The target is a 3'-5' exonuclease from an unclassified Shewanella.

Target sequence: MTTYESNVESIYAAEIAKKWIAQNAIILDTETTGLEWGCEVVEIAAIELATGNIIMNTLVKPTTPIPDEVIAIHGITNDMVENAPEFNLVLIDLLETTLGREIVAWNASFDLRLLLSTLHITMPFTVECQLVPCIRQHSDNTNRWHCAMLNYAQFRGDWNNAYGEYKWHSLDNAAKQMGIELPSTRHRALEDCQLAREVILTMAAINNDKCPF

Starting minibinder sequence: MATREDVDEFIESLAEKIRSGESTEEELEKAADDFYDKSPEVMQKFFGNKKKMRIFLKFLMILLR

Every structure and every effect on binding described here was predicted by computation, and none was measured.

## Variant 1: I55->W/F56->V

I55->W/F56->V changed neighbouring residues in helix 4 of the starting binder, the first template, whose placement on the target was too uncertain to assign contacts. Predicted binding went down. The variant also lacked a reliable pose, leaving no structural explanation, and was dropped.

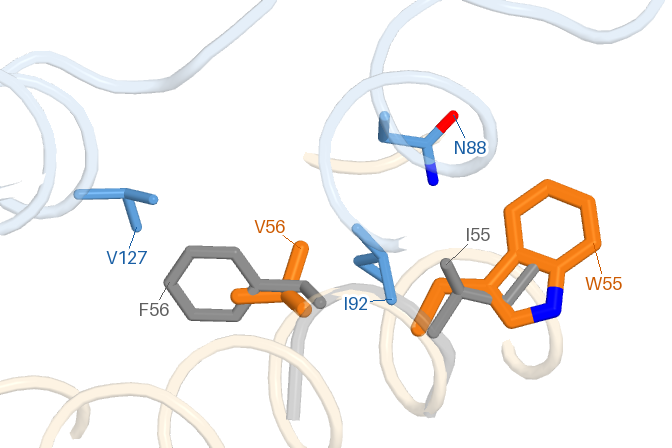
I55->W/F56->V near target N88, I92 and V127, with the old binder laid onto the new pose, old side chains in gray, new ones in orange and target residues in blue. Each close-up shows one of several predicted models, with close polar atoms joined by dashes; some don't hold up in repeat predictions, and the text doesn't count them.

## Variant 2: D8->S

Binder D8, in helix 1, had no assignable partners. Introducing D8->S decreased predicted affinity, and the template was kept. The placement remained uncertain, which suggested that removing the negative charge was not enough.

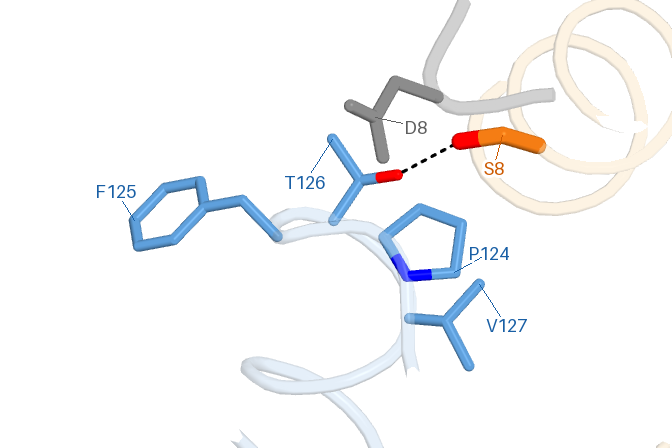
D8->S near target P124, F125, T126 and V127.

## Variant 3: D8->Y

D8->Y replaced the same aspartate with an aromatic residue. This variant was predicted to associate with the target far more readily, and it became the template. The binder now adopted a well-defined pose, with Y8 against target P124 and V127. The ring probably gave these nonpolar side chains a broad surface that neither aspartate nor serine could offer.

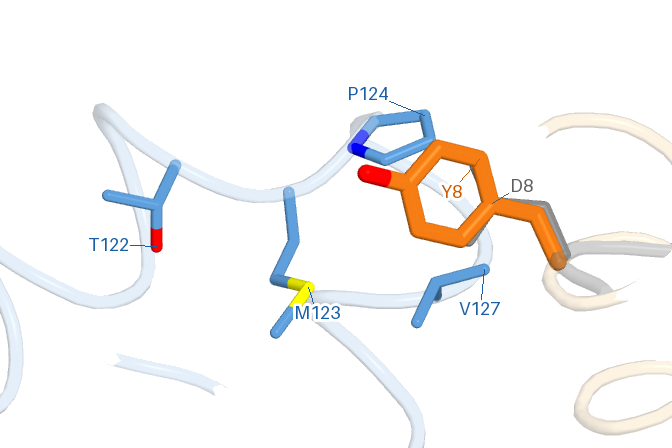
D8->Y near target T122, M123, P124 and V127, with the old binder laid onto the new pose.

## Variant 4: F56->I/L63->I

In binder helix 4, F56 rested on target L131, and L63 on P133 and C134. On this prediction, F56->I/L63->I weakened binding, so it was dropped.

I63 kept the same partners, while I56 met target I92 instead of L131. Binder K58 and L60 reached target L99 and Q130, respectively, but binder E12 lost its hydrogen bond to T126. The β-branched isoleucines may have shifted the helix, although neither could be blamed individually.

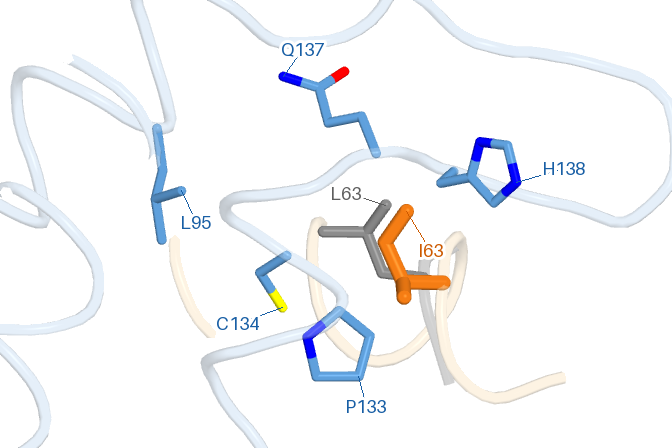
L63->I near target L95, P133, C134 and Q137.

## Variant 5: K45->L/G48->I

K45->L/G48->I altered a helix 3 lysine that grazed target N88 and L89, and a loop glycine that brushed L89. Compared with the template, the variant showed a large loss of predicted affinity and was discarded. It no longer docked reliably. The loop may have needed glycine's backbone freedom, but that mutation was not tested alone.

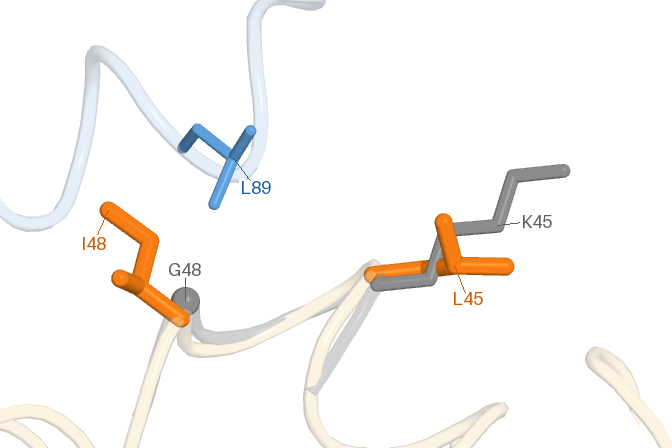
K45->L/G48->I near target L89, with the variant laid onto the template's pose.

## Variant 6: F56->L

Binder F56 still lay against target L131. When F56->L was introduced, the modelled complex was much weaker, and the template stayed. No dependable pose remained. In this template, the aromatic ring may have helped to seat helix 4.

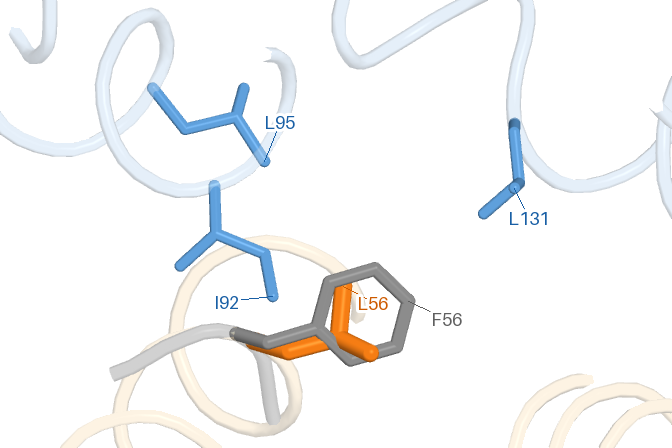
F56->L near target I92, L95 and L131, with the variant laid onto the template's pose.

## Variant 7: Y8->W

Y8->W enlarged the binder ring that contacted target P124 and V127. Predicted binding fell sharply, so tyrosine was retained. The variant could not be placed with confidence. Aromatic character alone was apparently insufficient, and tyrosine's size, shape or hydroxyl may have mattered.

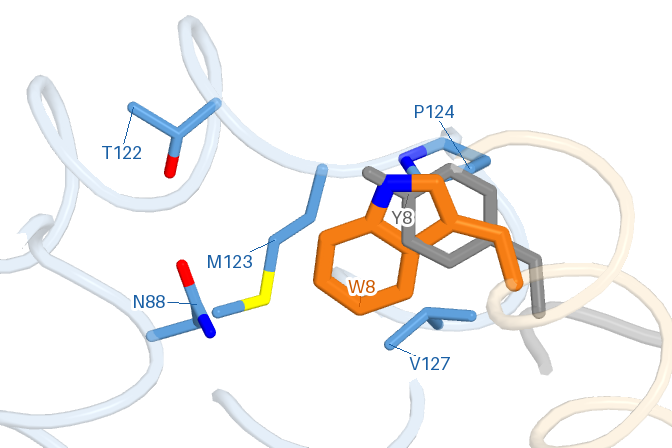
Y8->W near target N88, T122, M123, P124 and V127.

## Variant 8: K45->D

Binder K45 made only glancing contact with target N88 and L89. Introducing K45->D left predicted affinity essentially unchanged, and it was not carried forward. D45 skimmed the same residues, while binder L63 lost contact with target P133. Tolerance of a charge reversal suggested that charge mattered little at this peripheral position.

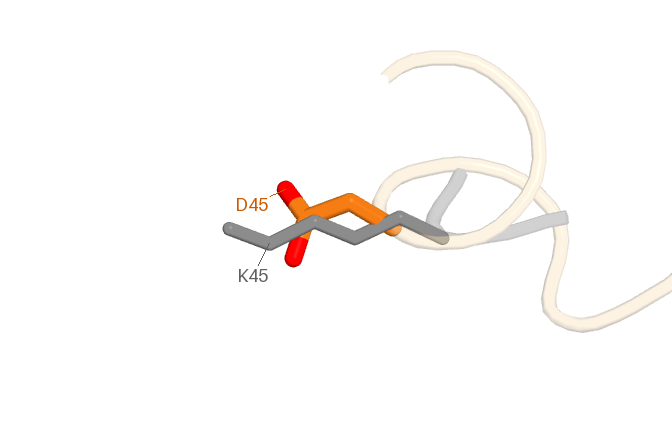
K45->D, with no target residue close enough to be drawn.

## Variant 9: F46->M/F59->Y

F46->M/F59->Y changed two binder phenylalanines. F46, in helix 3, lay against target N88 and M123 and made a backbone hydrogen bond to N88. F59, in helix 4, touched target L95, E96 and L99.

The variant was predicted to associate far less readily than the template and was set aside. Its pose became uncertain. Losing the ring at 46 or adding a hydroxyl beside the target's leucines could each have been responsible.

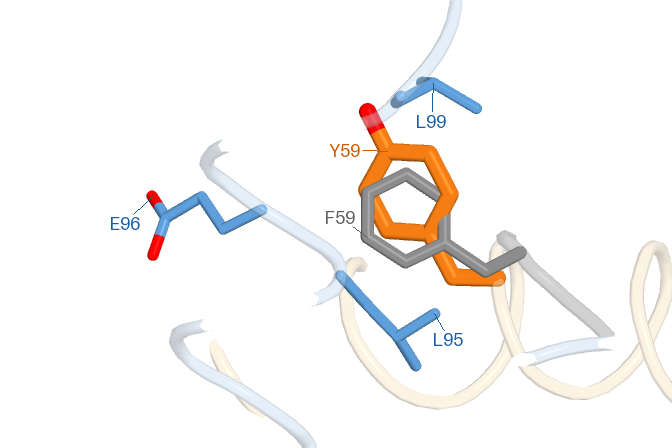
F59->Y near target L95, E96 and L99, with the variant laid onto the template's pose.

## Variant 10: F59->A/L63->N

F59->A/L63->N removed the binder ring facing target L95, E96 and L99, and put an amide where leucine met target P133 and C134. By this prediction, the pair strengthened binding, and the variant became the template.

A59 touched only L95. N63 kept leucine's partners and added a hydrogen bond to the backbone of target Q137. Binder L60 reached target Q130, while binder E12 lost its hydrogen bond to T126. Reduced bulk may have let helix 4 settle better, and the amide may have suited a site offering a backbone partner.

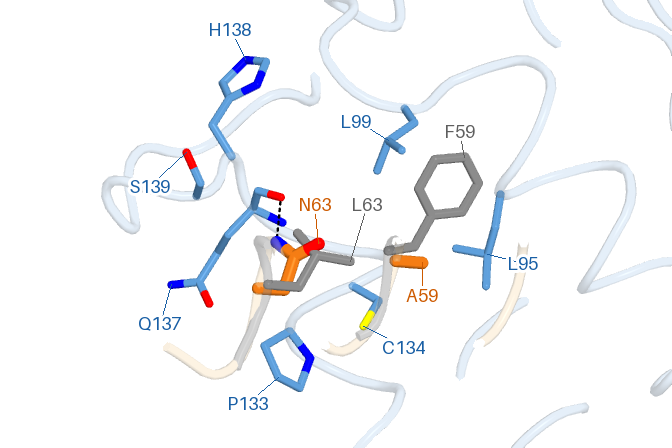
F59->A/L63->N near target L95, L99, P133, C134 and Q137.

## Variant 11: E12->V/F56->L

Binder E12, in helix 1, now leaned on target T126, and binder F56 on I92 and L131. Compared with the template, the binder carrying E12->V/F56->L showed a gain in predicted affinity, and both mutations were kept.

V12 contacted target T126 and V127, L56 only grazed L95 and L131, and binder A59 reached C134. Valine plausibly extended the nonpolar patch beside Y8. F56->L alone had been very unfavorable in an earlier template, so either V12 outweighed its cost or the changed surroundings made leucine acceptable.

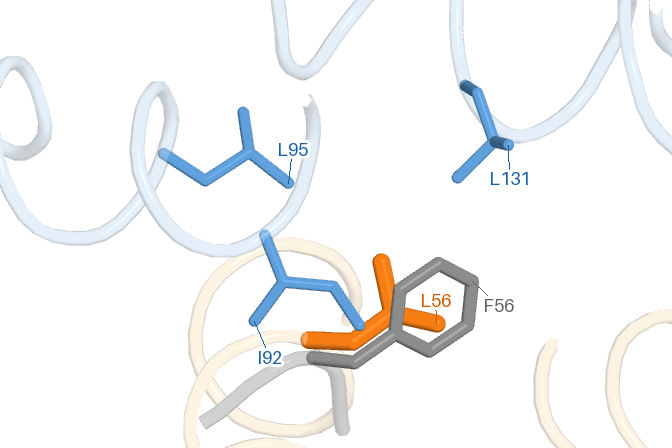
F56->L near target I92, L95 and L131.

## Variant 12: F46->Y

Binder F46 still sat against target N88 and M123. When F46->Y added a hydroxyl, the modelled complex was much weaker, and the template stood.

Y46 kept the backbone hydrogen bond to N88 but lost the packing. Binder R4, in helix 1, lost its salt bridge to target E86 and its hydrogen bond to N88, although binder A59 gained contact with L99. The site probably could not accommodate the hydroxyl without disturbing nearby interactions.

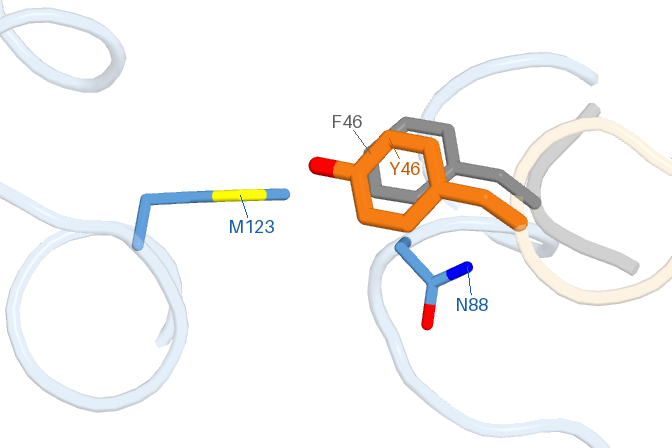
F46->Y near target N88 and M123.

## Variant 13: F46->L

F46->L replaced the same ring, facing target N88 and M123, with a smaller aliphatic side chain. Predicted binding dropped steeply, and phenylalanine stayed.

L46 merely brushed target N88 and L89. Binder A59 reached target L99, but the binder lost R4's hydrogen bond to N88, I11's contact with V127 and K52's salt bridge to E96. Such scattered losses suggested that F46 helped orient the whole binder, a role for which hydrophobicity alone was not enough.

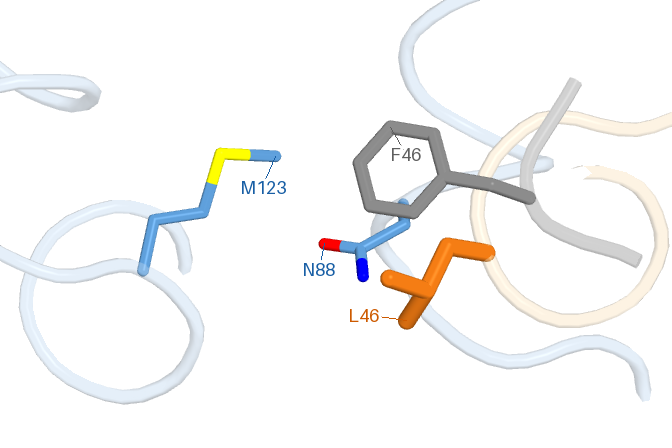
F46->L near target N88 and M123.

## Variant 14: I55->K/L56->M

Binder I55 pressed against target I92 and E96, while L56 lightly touched L95 and L131. Introducing I55->K/L56->M greatly decreased predicted affinity, and neither mutation was kept. No trustworthy pose survived. Lysine could in principle have paired with E96, but losing nonpolar contact with I92 may have cost more. Methionine's share remained unknown.

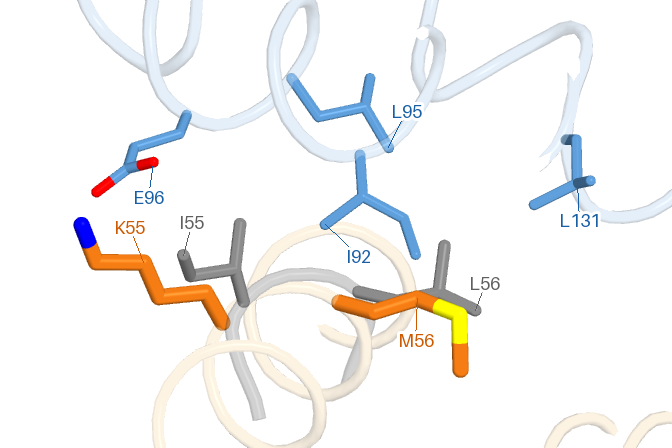
I55->K/L56->M near target I92, L95, E96 and L131, with the variant laid onto the template's pose.

## Variant 15: A59->F

A59->F restored the original ring where the binder's alanine touched target C134. The variant was predicted to associate less readily than the template, so alanine stayed. F59 reached target L95 and L99 as well as C134, so the contacts did not explain the loss. Its bulk may have hindered the seating of helix 4, consistent with variant 10.

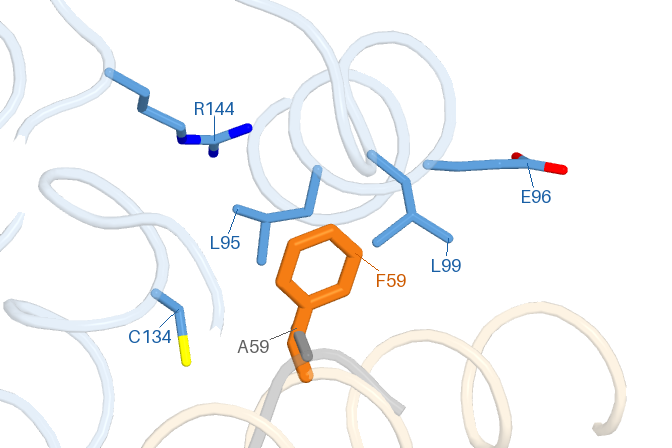
A59->F near target L95, E96, L99 and C134.

## The resulting design

The best design was variant 11, which carried D8->Y/E12->V/F56->L/F59->A/L63->N. It had a confidently modelled interface and was predicted to bind far better than the starting binder.

Final sequence: MATREDVYEFIVSLAEKIRSGESTEEELEKAADDFYDKSPEVMQKFFGNKKKMRILLKALMINLR

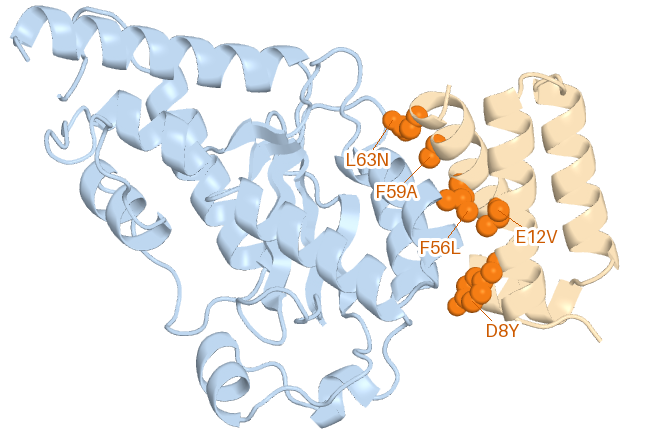
The final complex, with the target in pale blue, the binder in pale orange and side chains that differ from the start as orange spheres.

In binder helix 1, the predictions favored a largely nonpolar face of Y8, I11 and V12 against target P124, T126 and V127. Tyrosine at 8 had the clearest support, whereas V12 was tested only in a pair. Polar contacts flanked this face, from binder R4 to target E86 and N88, and from binder R19 to Q130. In helix 3, the predictions strongly favored phenylalanine at 46, against target N88 and M123.

Binder F47, I55 and I62 supplied hydrophobic cover for target I92 and L99, while the positive charge of binder K52 paired with target D93 and E96. Near target P133 and C134, the predictions favored a small residue at binder position 59 and accepted asparagine at 63.

They argued against aspartate, serine or tryptophan at binder position 8, tyrosine or leucine at 46, and a bulky ring at 59. Replacing G48 or charging position 55 also looked risky, though only from paired mutations, and substitutions at 56 had to be judged together with the rest of the sequence.